The target is a HicB family antitoxin from a Lactobacillaceae toxin-antitoxin system.

Target sequence: MKNLEYYMRLNYSYVITPIMEDDGEKYFELAIPDLPGFKIYEDSEEELFKNLEDAKRAWFSANLAENRYIPEPKKNINPSGRVTLRMTKSLHANLIQQADQEGVSLNSWINALLEKNGHWEFLQNMLDAKFDYLKKELTPSATYNYNFLNVNQNDNQEFSIAPTDKVRIPNLVRESVQNV

Starting minibinder: ENLFGFNRKTGLRVIAIEPQPDGTYEASIRDKKTGEIREYIAKLDPEEDALVFTDPDTGEDLNLLLPLMPKQ

Modelled complex:
Amino acid sequence: MKNLEYYMRLNYSYVITPIMEDDGEKYFELAIPDLPGFKIYEDSEEELFKNLEDAKRAWFSANLAENRYIPEPKKNINPSGRVTLRMTKSLHANLIQQADQEGVSLNSWINALLEKNGHWEFLQNMLDAKFDYLKKELTPSATYNYNFLNVNQNDNQEFSIAPTDKVRIPNLVRESVQNV
Amino acid sequence: ENLFGFNRKTGLRVIAIEPQPDGTYEASIRDKKTGEIREYIAKLDPEEDALVFTDPDTGEDLNLLLPLMPKQ
């Protein structure tokens, strides 16, 4: 169970916005983008930071007491487009052969497979979530989650690709709700 | 409206929330002007999906909201 101190230790980003009212009044808003209900207002940035810890404690405490999902800080993703993957020798050989049959590079073939399977898996996950919601109204369900990709360790060899997955039944949440 | 449990103009700041056995909350609110901390009653307003605050002595609404994350 994640408690108050768990959330207080997280490093949320915040945005400070100066505000000028029509009557010339100036003040500052501090918002936390990952926490849409969290905003504080003060006459100065110093006052914002003085009050920030108390404001966070009150907000987290209220949300925890009401059993609300609290988002954690989003990681700043700046992908290079490159990844190192280890795979079995048999999978690697099959992918080389498939790429040759399609008349494309190994890299192009792997990306095509990932995009195809990614779209099907995304759509199936959306449909399964909707069906799980309906099944919760009627009957309980079982869930599964697989990742079959096994990679031979191959010293000094790199692949600049994402892992491939076979098409699978997604793991269904037994209760149809996110537990946090 | 600037009613997010932290009100710049009134100087009232919600600094602590303690759940109570009756389903309400005890809210500690600091008055910026005096530095004084007083205890207020907070309740969930289901239409606003937020905590609202009242003065336990007068019953008056403090005109503050503490919005919560949406229910799932």

All structures and changes in binding described here are computed predictions, not measurements.

The first variant, I17L, ranks about level with the starting design, which remains the parent sequence. In the binder's first strand, Ile17 lies against Ala58 and Ala62 of a target helix, whereas leucine reaches only Ala58. The binder's Phe4 meanwhile trades target Tyr41 for Phe38, Ile40 and Trp59, so nonpolar contact is redistributed with no net predicted benefit.

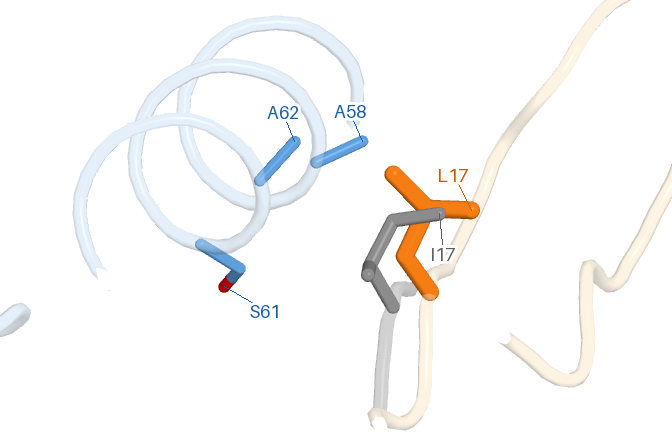
I17L beside target Ala58, Ser61 and Ala62, with the old side chain in gray, the new one in orange and target residues in blue. Each close-up shows one of several predicted models, with close polar atoms joined by dashes; the text goes by what most predictions agree on, which may be fewer bonds.

F6L+L44F+L68N is a far poorer predicted binder, and no reliable complex is modelled. The binder's Phe6 and Leu44 only graze the target, but its loop residue Leu68 rests against target Ala62, Asn63, Glu66 and Arg68. Putting a polar amide in that well-surrounded spot is the likeliest cause, though the substitutions are not tested separately.

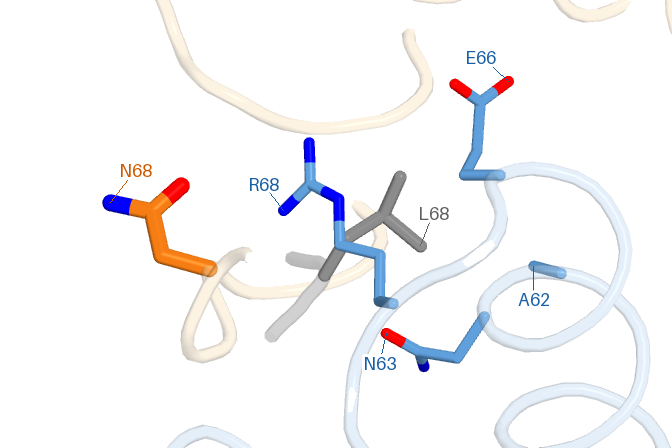
L68N with target Ala62, Asn63, Glu66 and Arg68.

With R8Y+P19F+Y25N, predicted affinity falls. The binder's Arg8 forms salt bridges with target Glu25 and Asp43, which tyrosine cannot do, and Tyr8 lies against Glu21 and Tyr27 instead. Binder Asn25 loses the tyrosine's hold on target Ala65 and Glu66. Phe19 covers more of the target helix than proline does, but the binder shifts and its Ile17 leaves Ala58. Any of these changes could contribute.

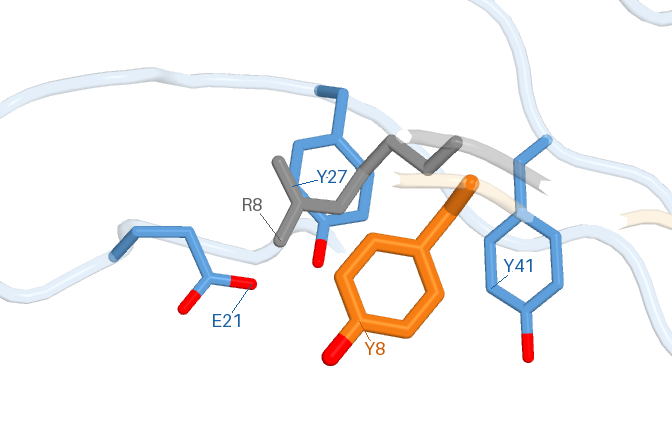
R8Y near target Glu21, Tyr27 and Tyr41, with the old binder superposed on the new pose.

Y25Q leaves the ranking essentially unchanged and is not kept. Glutamine in the binder's second strand preserves the hydrogen bond to target Glu66, while the ring's packing against Ala65 and Glu66 disappears, as does the contact between binder Pro19 and Ala65. This suggests that the ring is dispensable as long as the hydrogen bond survives.

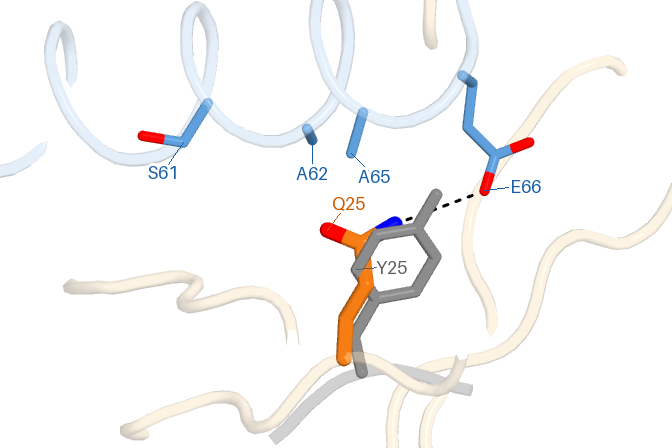
Y25Q alongside target Ser61, Ala62, Ala65 and Glu66.

K9E+V14L+I29V also ties with the parent sequence, which stays in place. Reversing the charge at binder position 9 removes a salt bridge to target Glu25, apparently at little cost. Position 14 only brushes the target helix as either valine or leucine, and position 29 makes no lasting contact with either side chain.

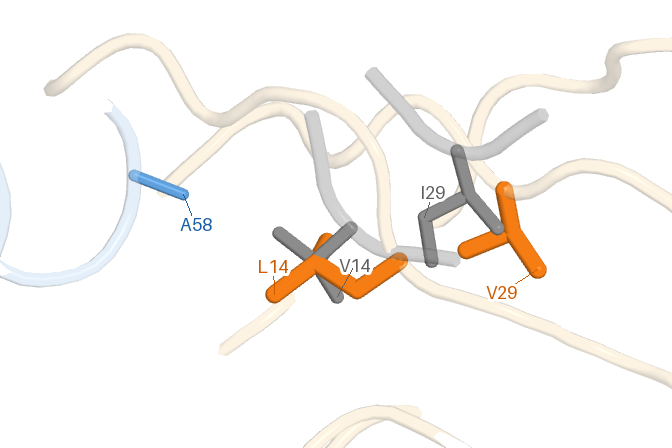
V14L and I29V, shown with target Ala58.

Q72S makes no appreciable difference to predicted affinity and is set aside. The binder's terminal glutamine leans on target Tyr69, and the shorter serine does not hold that contact. Chain ends are often mobile, which may be why so little depends on it.

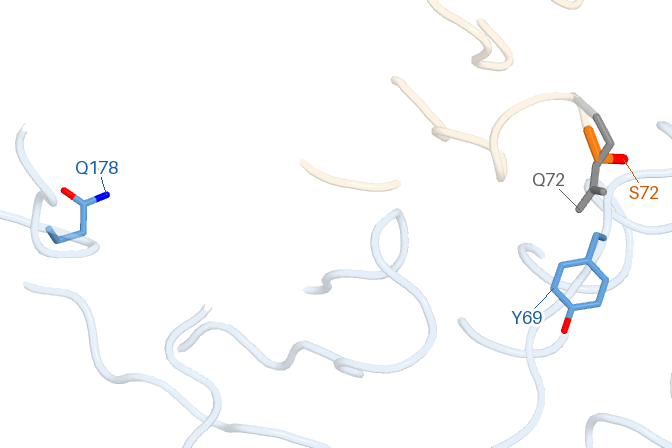
Q72S with target Tyr69 and Gln178.

D49N is a better predicted binder and becomes the parent sequence. Asp49, in the binder's fourth strand, has a salt bridge to target Arg68, and asparagine replaces it with a neutral hydrogen bond. Like charges on binder Lys71 and target Arg68 also cease to sit close together. That relief may help, as may removing a negative charge from a binder facing a fairly acidic surface. A salt bridge is not automatically the best way to meet an arginine.

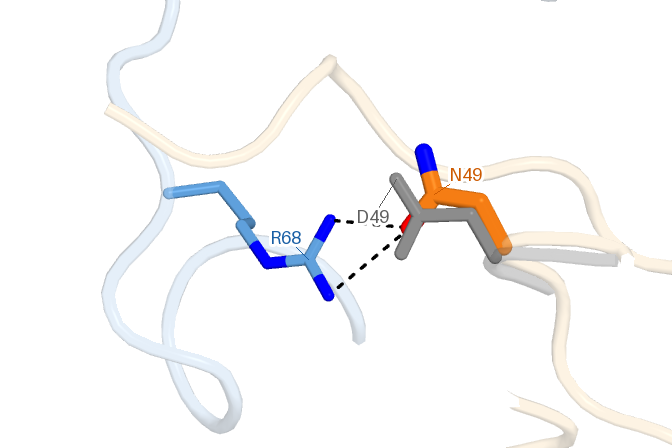
D49N next to target Arg68.

L3I+L44F+N49G ranks lower than the new parent sequence. Binder Gly49 has no side chain to bond with target Arg68, and Ile3 has a lighter contact with target Tyr41 than leucine has. Phe44 does settle against Arg68, but the binder's Leu68 loses contact with that arginine. The missing hydrogen bond is a plausible cause, as is the flexibility glycine brings to a strand.

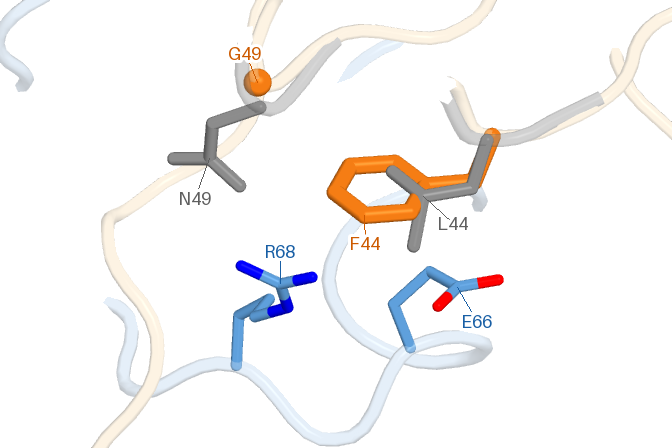
L44F and N49G with target Glu66 and Arg68.

P70F is inferior by the score. Both proline and phenylalanine at this binder position only skim target Arg68, so the contacts do not explain the drop. Proline restricts the backbone, and it may help shape the C-terminal loop that presents the binder's Leu68 and Met69.

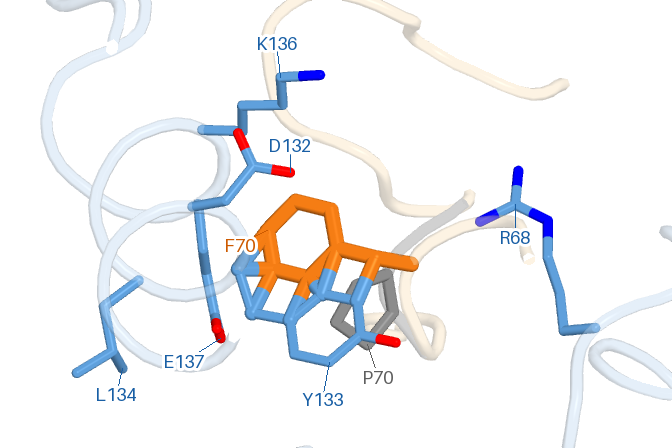
P70F with target Arg68, Asp132, Tyr133, Leu134, Lys136 and Glu137, the old binder overlaid on the new pose.

For R30L+L44A+L68E, predicted affinity falls steeply, and the binder's placement becomes uncertain. Leucine at binder position 30 cannot reproduce the arginine's salt bridge to target Asp54, and Ala44 shortens a side chain at the fringe of the interface. Glutamate at binder position 68 would put a negative charge where leucine nestles beside target Glu66. Repulsion there and the lost salt bridge are both reasonable suspects.

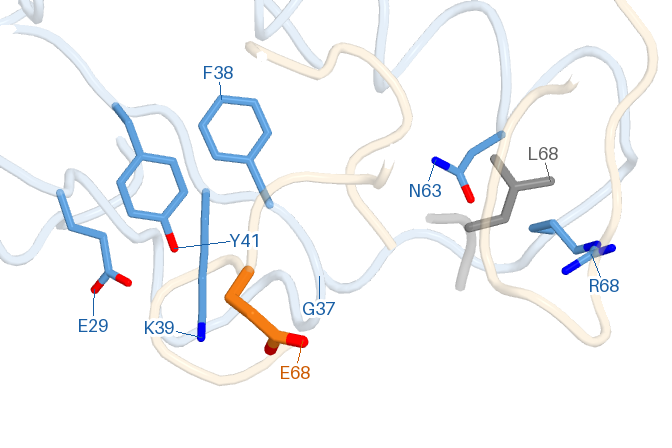
L68E with target residues including Gly37, Phe38, Asn63 and Arg68, the variant overlaid on the earlier design's pose.

F4L+N49Q+L51M+L66T ranks far lower. In the binder, Gln49 keeps the hydrogen bond to target Arg68, Leu4 still reaches Phe38, Ile40 and Trp59, and Met51 meets Glu66. However, the small, polar Thr66 only grazes target Trp59, which leucine covers well. Despite some new contacts elsewhere, binder Phe6, Ile17 and Pro19 lose target Tyr41, Ala58 and Ala65, respectively. Poorer cover of the tryptophan may be part of a wider disturbance.

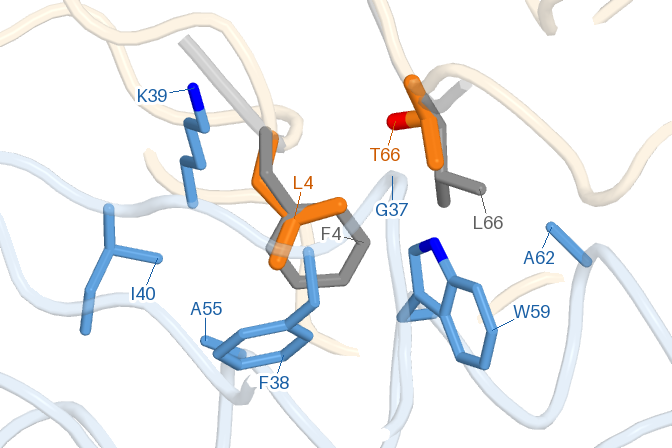
F4L and L66T around target Phe38, Lys39, Ile40, Ala55 and Trp59, with the old binder superposed on the new pose.

F4L+Y25W+L44M+M69L is a poorer predicted binder. Binder Leu4 keeps the phenylalanine's partners, and Met44 remains peripheral. Leu69 retains the methionine's contacts, including backbone hydrogen bonds to target Asn63 and Arg68, and adds Ile70. The one evident loss is at binder position 25, where tryptophan lies against target Ala65 and Glu66 but makes no hydrogen bond. That fits the tolerance for glutamine there, without proving the cause.

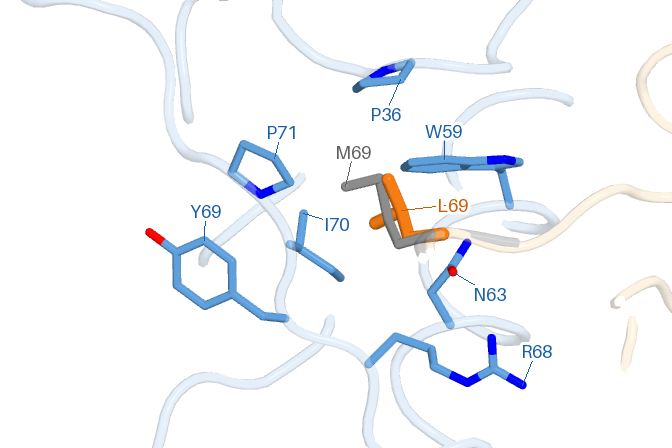
M69L among target Pro36, Trp59, Asn63, Arg68, Ile70 and Pro71.

K32E+P67T+L68F is far inferior by the score and yields no trustworthy binding mode. Binder position 32 goes from a lysine paired with target Glu42 to a residue that should repel it. Threonine loosens the binder's backbone where Pro67 hydrogen bonds to target Trp59, and phenylalanine may be too bulky for the space the binder's Leu68 fills. Their effects cannot be separated.

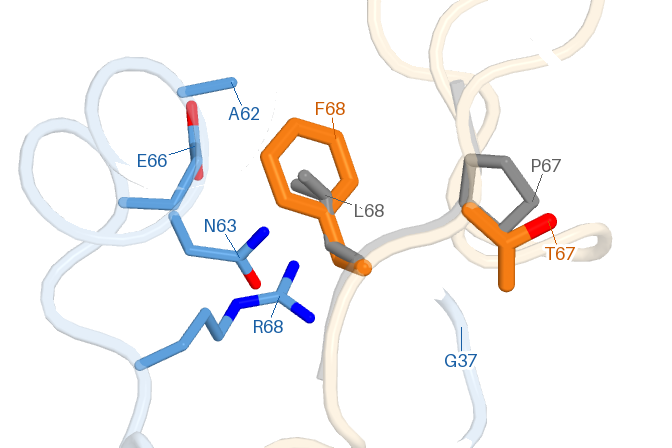
L68F and P67T with target Gly37, Ala62, Asn63, Glu66 and Arg68.

With F4H+M69L+K71P, predicted affinity rises, and all three substitutions enter the parent sequence. Binder Leu69 gives up target Pro36 but adds packing against Arg68 and Ile70, with its backbone hydrogen bonds intact. Pro71 touches target Arg68 as the lysine does, while removing a positive charge and probably stiffening the loop. His4 makes no lasting contact, so the phenylalanine's hydrophobic contacts appear expendable here. Since M69L also appears in a lower-ranked variant, it cannot simply take the credit.

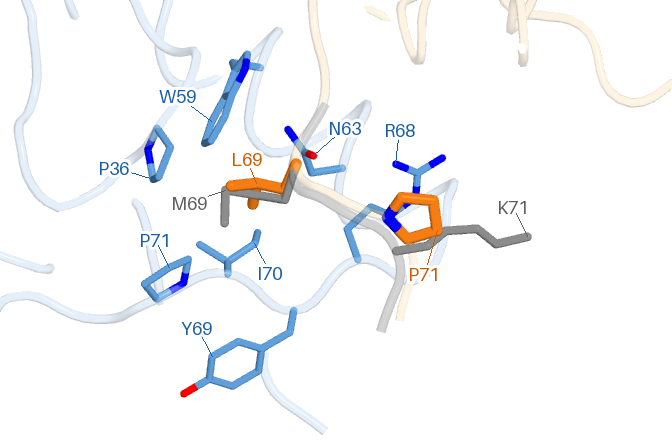
M69L and K71P with target Trp59, Asn63, Arg68, Ile70 and Pro71.

R8L+K32E+L68V is a much poorer predicted binder. Binder positions 8 and 32 lose their salt bridges to target Glu25 and Glu42, leaving Leu8 against Tyr41 and Glu32 without a partner. The binder's Val68 reaches only target Asn63, losing Ala62, Glu66 and Arg68. Both charge pairing and packing suffer, and valine seems too short to stand in for leucine.

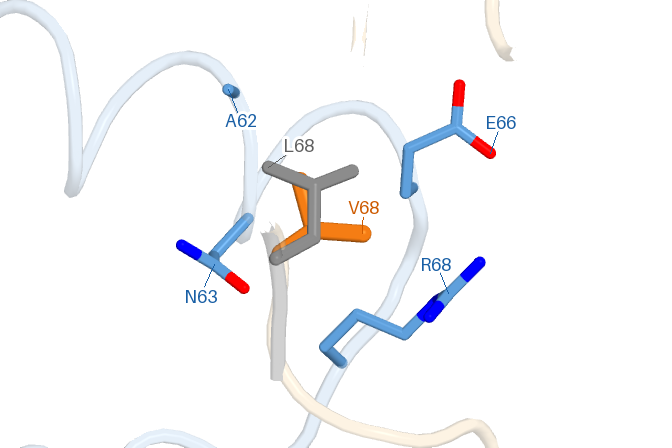
L68V facing target Ala62, Asn63, Glu66 and Arg68.

I17V+N63D+L64I+L66M ranks about the same as the parent sequence and is not carried forward. Binder Val17 adds target Ser61 to its contacts with Ala58 and Ala62, and Met66 extends to Ala58 while still covering Trp59. Binder positions 63 and 64 stay clear of the target. The conservative hydrophobic swaps seem tolerated, though the extra contacts bring no net predicted gain.

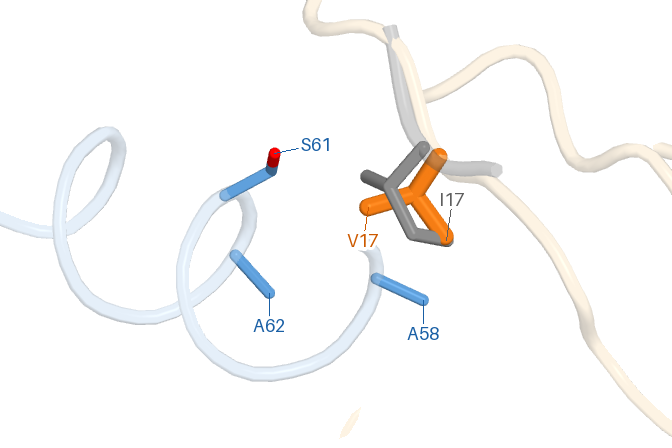
I17V against target Ala58, Ser61 and Ala62.

Y25W+K32A+L68V sends predicted affinity sharply down. Binder Trp25 gains target Ala62 but again lacks the hydrogen bond to Glu66, and Ala32 cannot pair with target Glu42. Binder Val68 once more touches only Asn63, and Leu66 comes away from target Trp59. No acid is introduced at position 32 this time, so charge repulsion is not needed for a large drop.

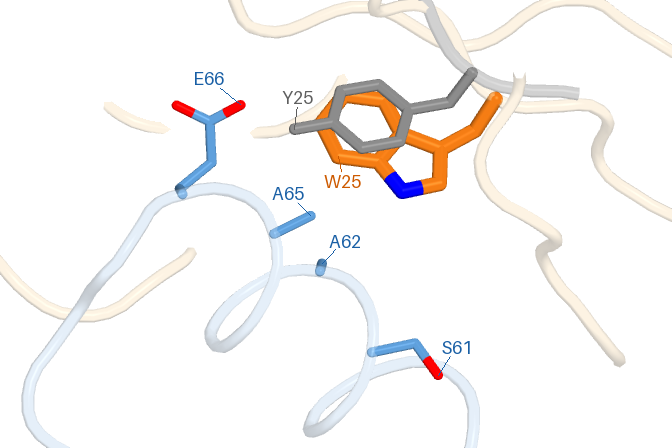
Y25W with target Ser61, Ala62, Ala65 and Glu66.

E1S+G5Y+I17V+L66M is superior by the score and is adopted. Where the binder's Gly5 has no lasting contact, tyrosine lies against target Trp59 and hydrogen bonds to the backbone of Ala55. Its neighbor Phe6 now meets target Asn51, Asp54 and Ala55, although binder Lys32 loses Glu42 and Leu68 loses Ala62. Binder Val17 sits on Ser61 and Ala62, and Met66 on Ala58 and Trp59. Those two substitutions were part of an earlier tie, so Tyr5 is the likeliest source of the gain. Ser1 stays off the target, though removing the glutamate's charge could also help.

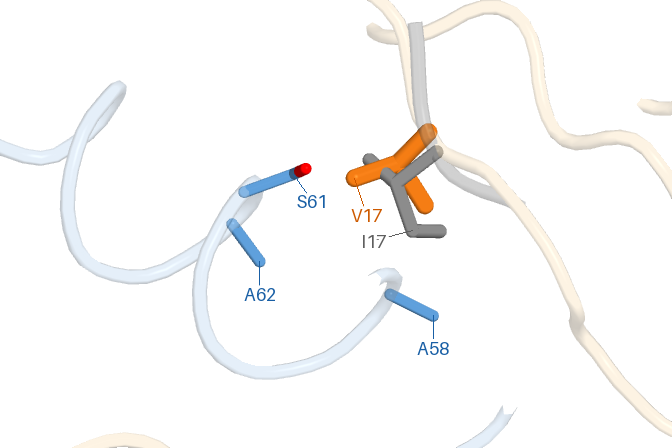
I17V near target Ala58, Ser61 and Ala62.

This variant is the best overall, carrying E1S+F4H+G5Y+I17V+D49N+L66M+M69L+K71P. It is a far better predicted binder than the starting design, and its interface is modelled with confidence. In this complex, binder His4 hydrogen bonds to the backbone of target Lys39, and binder Lys32 pairs with target Glu47.

Final sequence: SNLHYFNRKTGLRVIAVEPQPDGTYEASIRDKKTGEIREYIAKLDPEENALVFTDPDTGEDLNLLMPLLPPQ

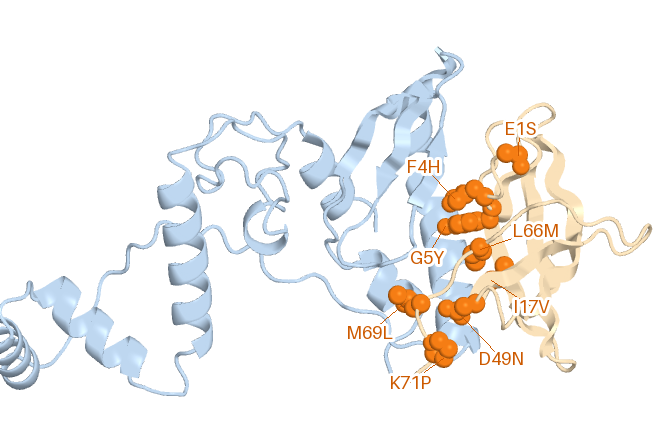
The whole final complex, with the target in pale blue, the binder in pale orange and side chains that differ from the start as orange spheres.

The predictions favor a binder that covers the target helix around Trp59 and the loop that follows it. That means leucine at binder position 68, leucine or methionine at 66 and 69, a modest aliphatic residue at 17 and, probably, tyrosine at 5. Every variant that replaces Leu68, whether with a polar, acidic, larger or smaller residue, ranks far lower, though always with other substitutions present. Pro70 is worth keeping, and proline also suits 71.

Around that patch, the predictions favor neutral asparagine at binder position 49 for target Arg68, and a hydrogen bond from tyrosine or glutamine at 25 to target Glu66. The best design also keeps binder Arg8, Arg13, Arg30 and Lys32 opposite target Glu25, Glu42, Asp43, Glu47 and Asp54, although their individual contributions are untested. Binder Lys9 and Gln72 appear dispensable. The changes to avoid are replacing Leu68, putting a bulky ring at 70 and, less certainly, stripping those four basic residues, losing the hydrogen bonds at 25 or 49, or uncovering the target's Trp59.